# Shaping a minibinder against a Streptomyces lipoprotein

An arginine reaches out from a strand of this Streptomyces lipoprotein, offering both a charged tip and a long stem for other side chains to lie against. Around it are small hydrophobic residues and loops with exposed backbone.

Target sequence: MTGTVTGLVALPPDAPAGRAASLLVEVRDVSRADAPSTVVGAQVQTNVQLSPGGRVPFSVEVPGLDPSARYGLRVHIDRSGSGTVESGDLLSTRAVPVRTDAADDLEAPVSVV

Starting binder, 63 residues: MRPPSLEELKKMSPEELVRFAKKYAEIFFIIRSKNNLVLQFFYDGKTFVLFRDGKEYKVKELR

Co-folded model of the target and the binder:
């Protein structure tokens, strides 16, 4: 199945105000519990304005969702543009499930690292 | 086994934590790059991250 995964990144009340270098949303195949997940789709937004308690919309193109597979969202807000996770970044606090029949209006909460 | 505390997780090496997450975590994400490892995992209703801060790896519980 081909589709678009949409929703909002939910920033916590203690999120910094200001610009982050990038906001990455990945849809990952998590079907194999004993193996690393694989990215099946991703969106990168640059120069993202953050606000405490704010919401940032996302839309991820995923060309081949399989109804028999398990998917989860990963969100990383990279404040400095380092390309890796650092203190002060924000990360998703749940592997929000994505299903072929429930891929719209998702909410992905994040917390400060 | 009972859930380890954050202090117990902090005593594990990065590769020990990867093995722990593969065996016990509900879901985990591993991101490897040159000389860098990020592990994010969900275990016992809690969320943990292993990341490199300078030359040291750190483990934090995310709220």
């Amino acid at each position: 199945m081909t589709g678009t995964v949409t929703g909002l990144v939910a920033l916590p009340p203690d999120a910094p105000a200001g610009r982050a270098a990038s906001l990455l949303v990945e849809v990952r195949d998590v079907s194999r519990a004993d193996a690393p997940s694989t990215v099946v789709g991703a969106q990168v937004q640059t120069n993202v304005q953050l606000s405490p308690g704010g919401r940032v919309p996302f839309s991820v193109e995923v060309p081949g969702l399989d109804p028999s597979a398990r998917y989860g969202l990963r969100v990383h807000i990279d404040r400095s543009g380092s390309g890796t996770v650092e203190s002060g970044d924000l990360l998703s606090t749940r592997a929000v499930p994505v299903r072929t029949d429930a891929a719209d209006d998702l909410e992905a909460p994040v917390s400060v690292v | 086994m009972r859930p380890p505390s954050l202090e117990e997780l902090k005593k594990m090496s990065p590769e020990e934590l990867v093995r722990f997450a593969k065996k016990y975590a509900e879901i985990f994400f591993i991101i490897r790059s040159k000389n860098n490892l990020v592990l994010q995992f969900f275990y016992d209703g809690k969320t943990f991250v292993l990341f490199r801060d300078g030359k040291e790896y750190k483990v934090k519980e995310l709220r």

That arginine is the target's R74. All structures and binding effects here are computed from a model's assessment of the interface, not measured. Each variant is compared with the parent sequence, the best design so far.

## K to Q at position 60

The binder's K60, on strand 4, hydrogen-bonds to target S87 and the backbone of V113, and leans on V113. If the binder takes on glutamine, engagement will likely be preserved, so the parent stays. Q60 only rests against V113, suggesting those bonds are dispensable.

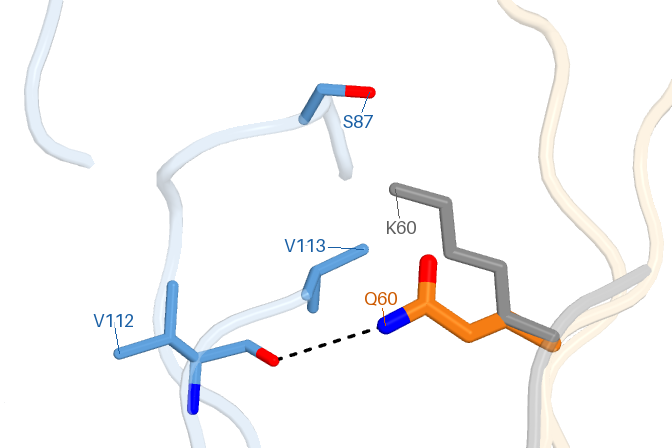
K to Q at position 60 near target S87 and V113, with the old side chain gray, the new one orange and target residues blue. Dashes in these pictures mark polar contacts in a single prediction; a bond that most other predictions lack is treated as absent in the text.

## F to Y at position 28, I to L at 30, Q to H at 40

On strand 1, F28 lies against target D34, A35 and P36, while I30 grazes target R28 and P36. On strand 2, Q40 bonds to target R74 and S92. With these changes, predicted binding comes out stronger, and all are carried forward.

Y28 bonds to the backbone of target A33 and A35, L30 remains peripheral, and H40 keeps bonds to R74 and the S92 backbone. Tyrosine's hydroxyl plausibly suits the exposed loop, but no change is isolated.

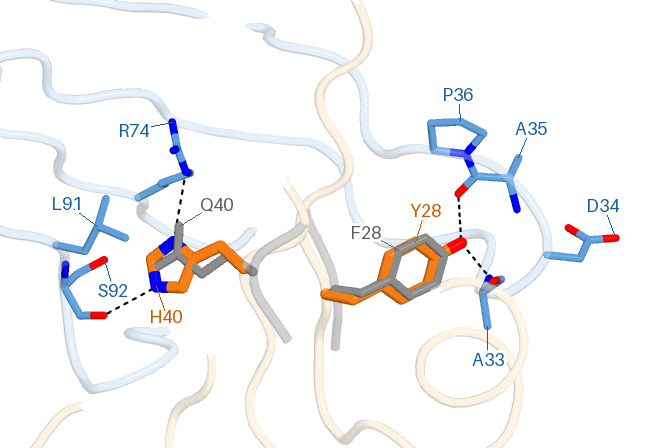
F to Y at position 28 and Q to H at 40, with target A33, A35, R74 and S92.

## I to F at position 27

I27, on strand 1, contacts target V30 and A95. The computed verdict is strongly destabilizing, and the parent stays. F27 also reaches target G72, but binder H40 loses its bond to R74. The rigid ring may disturb the fit.

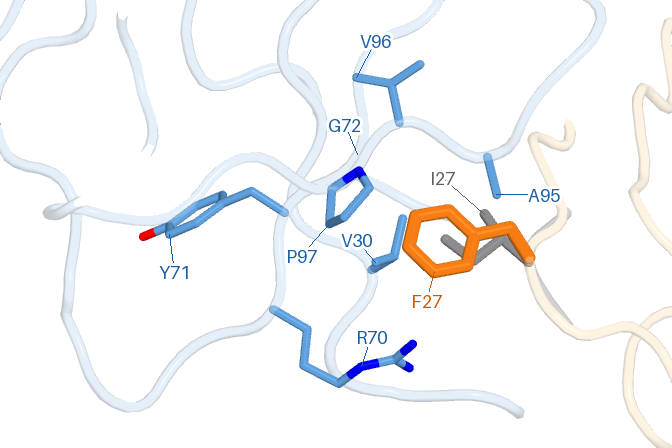
I to F at position 27, with target V30, G72 and A95.

## Y to L at position 28, F to M at 29, L to M at 62

Y28 holds the target's A33 loop, F29 lies against target R28, V30 and R74, and L62 meets target L91, T93 and V113. Engagement will likely be severely impaired, so the changes are dropped. The model cannot place this binder reliably, so contacts offer no explanation.

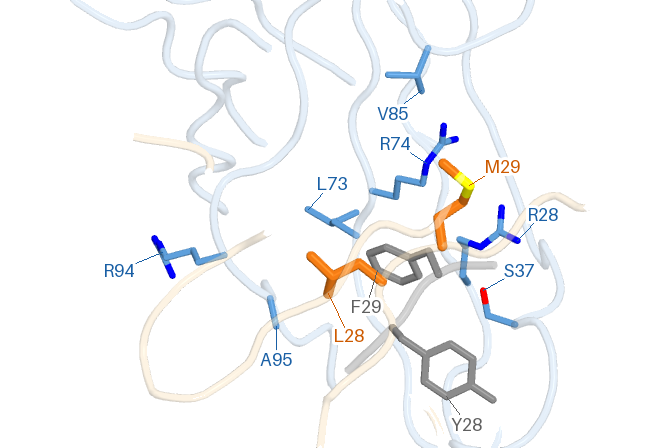
Y to L at position 28 and F to M at 29, with target R28, R74 and A95.

## I to M at position 27

The parent's I27 still sits against target V30 and A95. With methionine, predicted binding comes out stronger, and M27 is kept. It adds target G72, as phenylalanine did, but a slender, flexible chain probably gets there without unsettling its neighbors.

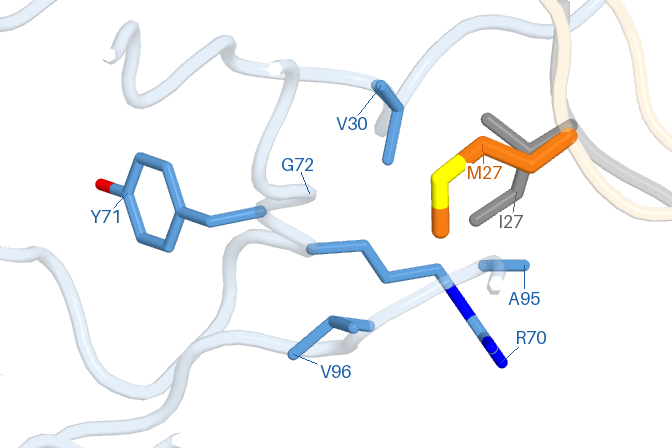
I to M at position 27, with target V30, G72 and A95.

## M to G at position 1, D to A at 44

Neither loop residue touches the target consistently. The computed verdict is stabilizing for binding, and both changes join the parent. G1 and A44 make no lasting target contact either, leaving the gain unexplained.

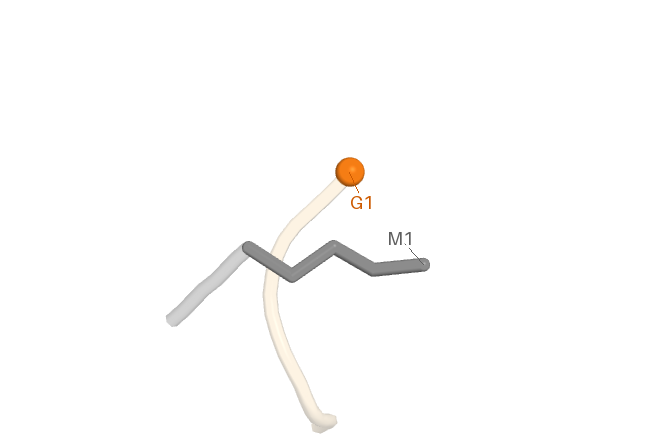
M to G at position 1, with the old binder overlaid on the new pose and no target residue close enough to draw.

## K to R at position 46, R to K at 52, D to E at 53

On strand 3, K46 has no regular partner, R52 brushes target V85, and D53 brushes target S87. Engagement will likely be preserved, and the parent stands. The longer E53 bonds to S87, apparently to little effect, while the other contacts are unchanged.

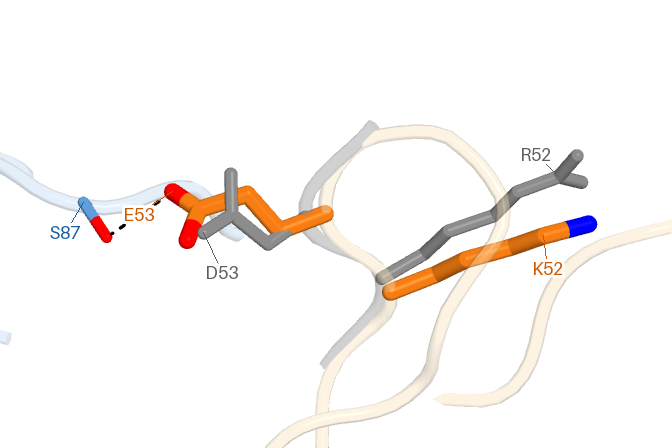
D to E at position 53 and R to K at 52, with target S87.

## K to P at position 34, D to E at 53

The binder's loop residue K34 has no stable target contact, and D53 skims target S87. Predicted binding comes out about equal, so neither change is kept. P34 stays clear, and E53 again bonds to S87 without evident benefit.

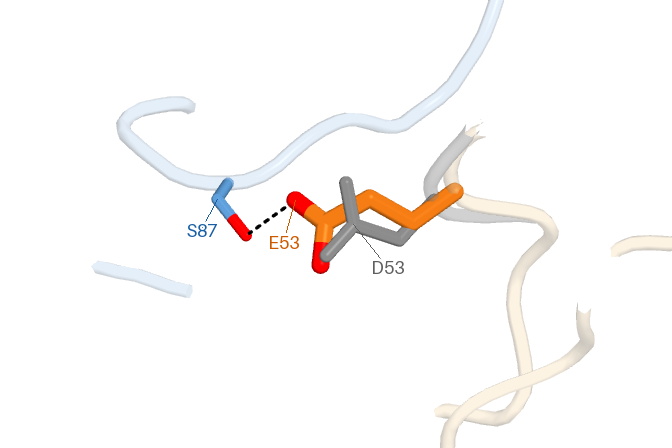
D to E at position 53, with target S87.

## P to L at position 4, D to E at 53

P4 lies in a loop outside the interface, and D53 only just reaches target S87. The computed verdict is stabilizing, and both changes are adopted. L4 has no lasting target contact, while E53 now bonds to the S87 backbone as well as its side chain. That may help, but earlier E53 variants were neutral, so credit is uncertain.

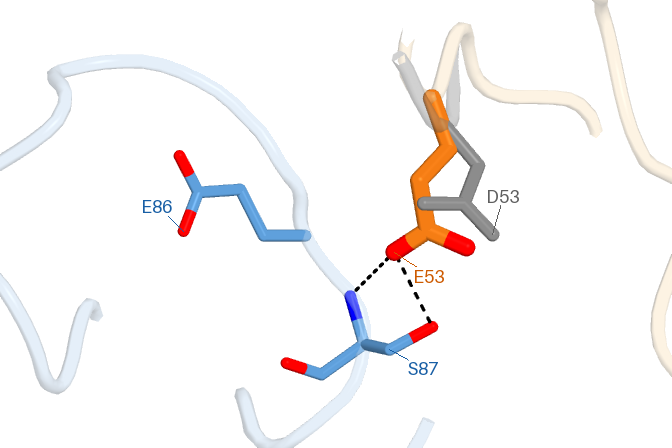
D to E at position 53, with target E86 and S87.

## K to I at position 60

K60 bonds to target S87 and rests on V113. With isoleucine, engagement will likely be preserved, and K60 stays. I60 keeps only V113, and binder I31 loses touch with R74. As with glutamine, neither the charge nor the bond seems necessary.

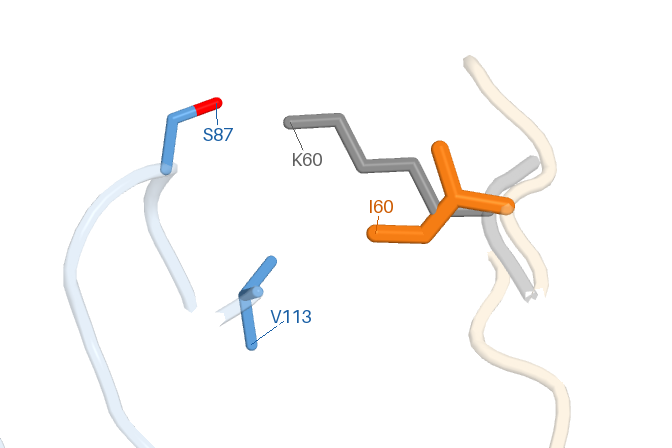
K to I at position 60, with target S87 and V113.

## E to D at position 26, L to A at 30, E to K at 53

E26 contacts target A95, L30 contacts target P36, and E53 bonds to target S87. Predicted binding comes out about equal, leaving the parent in place. D26 loses its partner, and A30 and K53 merely graze theirs, so these contacts look secondary.

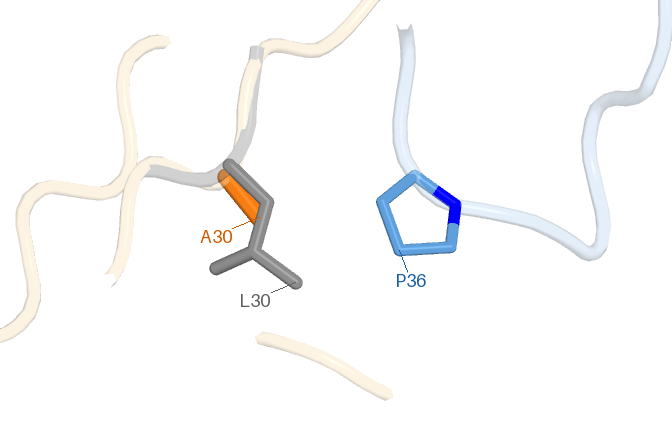
L to A at position 30, with target P36.

## T to I at position 47, R to Q at 63

T47, on strand 3, rests on target T93 and bonds to its backbone. The terminal R63 brushes target T93 and S111. The computed verdict is strongly destabilizing, and both changes are dropped.

I47 still touches T93 but lacks a hydroxyl for the bond, and binder E26, F29 and F42 lose contacts. Q63 sits much as arginine did. The missing bond is the likelier cause, though it is not isolated.

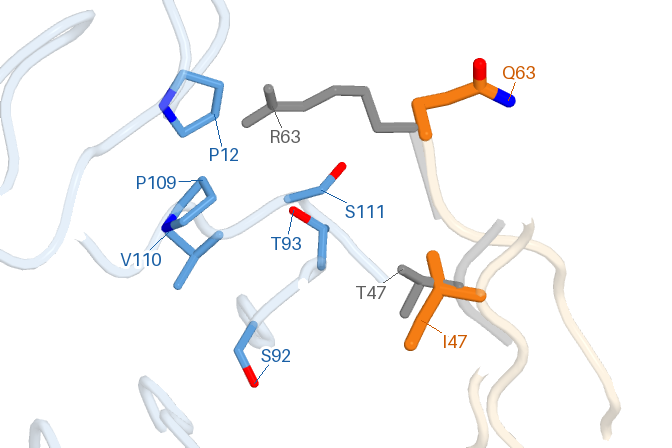
T to I at position 47 and R to Q at 63, with target S92, T93 and S111.

## F to Q at position 51

F51, on strand 3, covers target V85, E86 and V113. If the binder takes on glutamine, engagement will likely be greatly impaired, so F51 stays. Q51 finds no consistent partner, and binder K22 and Y28 lose contacts with the target's A33 loop. Burying the ring against the valines probably steadies the whole pose.

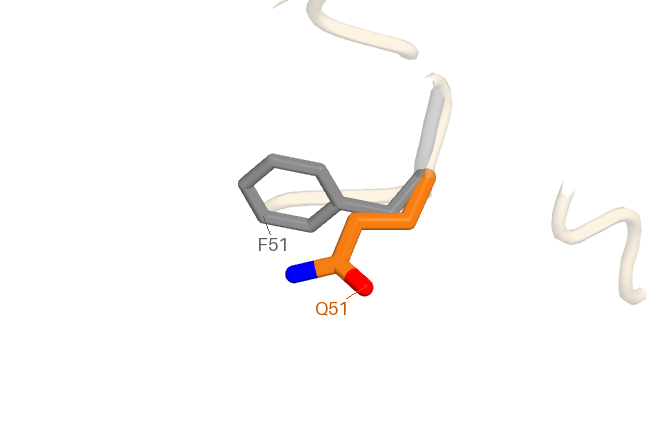
F to Q at position 51, with the old binder overlaid on the new pose and no target residue close enough to draw.

## Y to E at position 28, F to M at 29

Y28 bonds to the backbone of target A33 and A35, and F29 lies against target R28, V30 and R74. Predicted binding comes out far weaker, and the parent stands. E28 loses those bonds and only skims the loop, while M29 keeps the arginines but trades V30 for target G72. Losing either ring could be responsible.

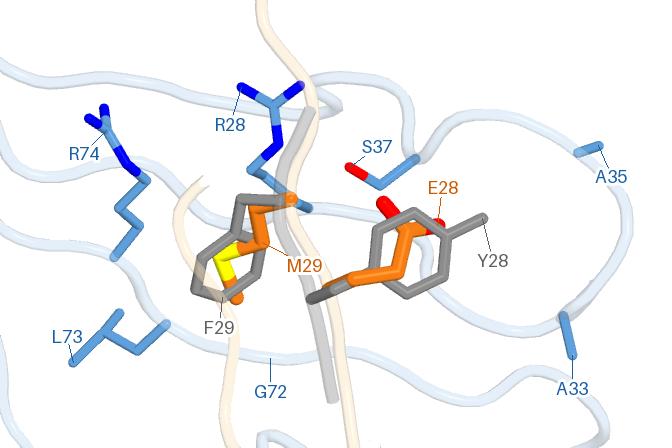
Y to E at position 28 and F to M at 29, with target R28, A33, A35 and R74.

## E to W at position 26, F to S at 51

E26 touches target A95, and F51 covers target V85, E86 and V113. The computed verdict is strongly destabilizing, so neither change is kept. W26 spreads across target V30, G72, A95 and P97, but S51 scarcely reaches V85. Given the glutamine result, losing F51 could account for the drop, masking tryptophan's own effect.

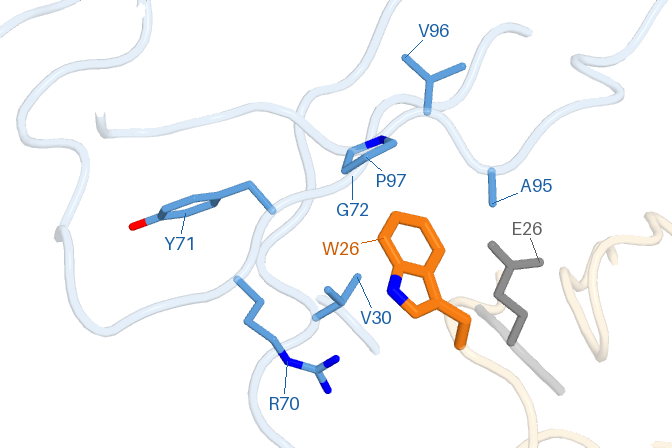
E to W at position 26, with target V30, G72, A95 and P97.

## F to D at position 29, E to K at 53

F29 meets target R28, V30 and R74, and E53 bonds to target S87. Engagement will likely be severely impaired, and the parent stays.

D29 forms salt bridges with both arginines, but loses V30 and sits near the binder's like-charged E26. K53 touches S87 without bonding. Since K53 appeared in a neutral variant, D29 is the main suspect: charge pairing apparently cannot replace a flat ring here.

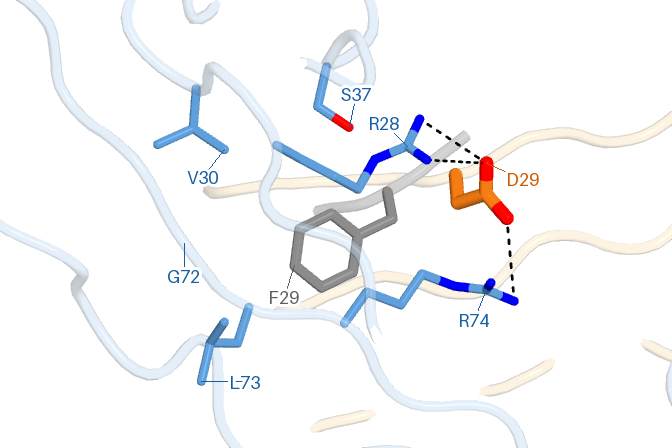
F to D at position 29, with target R28, V30 and R74.

## F to V at position 42

F42, on strand 2, spans target S92, T93, R94 and A95. With valine, predicted binding comes out far weaker, so F42 is retained. V42 reaches only A95 and is probably too small to cover this stretch.

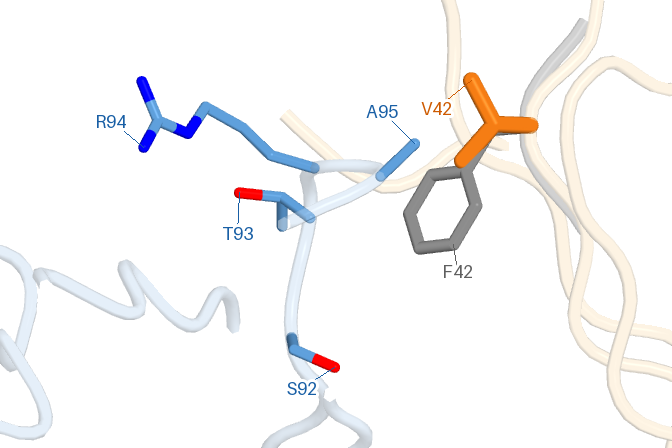
F to V at position 42, with target S92, T93, R94 and A95.

## E to V at position 53, L to E at 62

E53 bonds to target S87, and L62, on strand 4, nestles against target L91, T93 and V113. The computed verdict is strongly destabilizing, and both changes are dropped.

V53 only brushes S87. E62 keeps L91 and bonds to target S111 but loses T93 and V113, while binder H40 loses its R74 bond. Because position 53 tolerated lysine, a charge on this hydrophobic patch is the likelier problem.

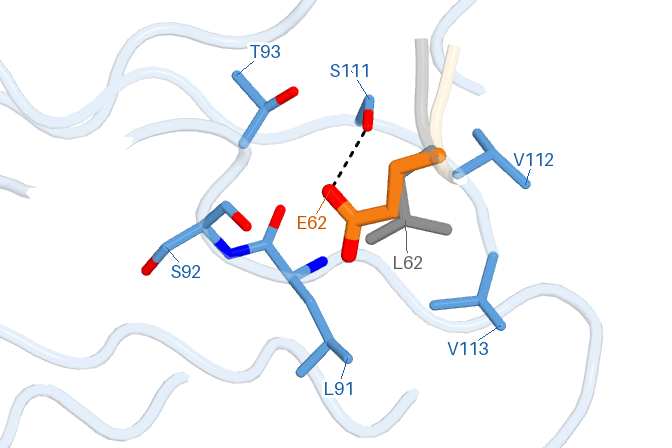
L to E at position 62, with target L91, T93, S111 and V113.

## What this target wants from a binder

The best design carries G1, L4, M27, Y28, L30, H40, A44 and E53. It is predicted to bind far better than the start, with a confidently modelled interface.

Final sequence: GRPLSLEELKKMSPEELVRFAKKYAEMYFLIRSKNNLVLHFFYAGKTFVLFREGKEYKVKELR

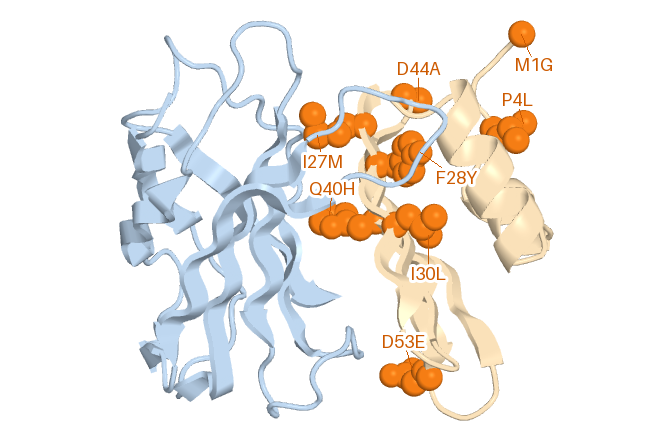
The final complex, with the target pale blue, the binder pale orange and side chains that differ from the start as orange spheres.

The predictions most clearly favor phenylalanine at binder position 42, over target S92 to A95, and at 51, over target V85 and V113. Position 27 does best with flexible methionine beside target V30, G72 and A95.

Combined changes suggest, less firmly, tyrosine at 28 for the target's loop backbone, phenylalanine at 29 against its arginines, threonine at 47 for the T93 backbone, and leucine at 62 against L91 and V113. Position 40 holds target R74 and S92 with a hydrogen-bonding side chain, here histidine. Positions 30, 53 and 60 appear more forgiving.

The predictions argue against shrinking the aromatic anchors or making them polar, putting phenylalanine at 27, and trading hydrophobic cover at 29 or 62 for an acid, even one that gains a salt bridge or hydrogen bond.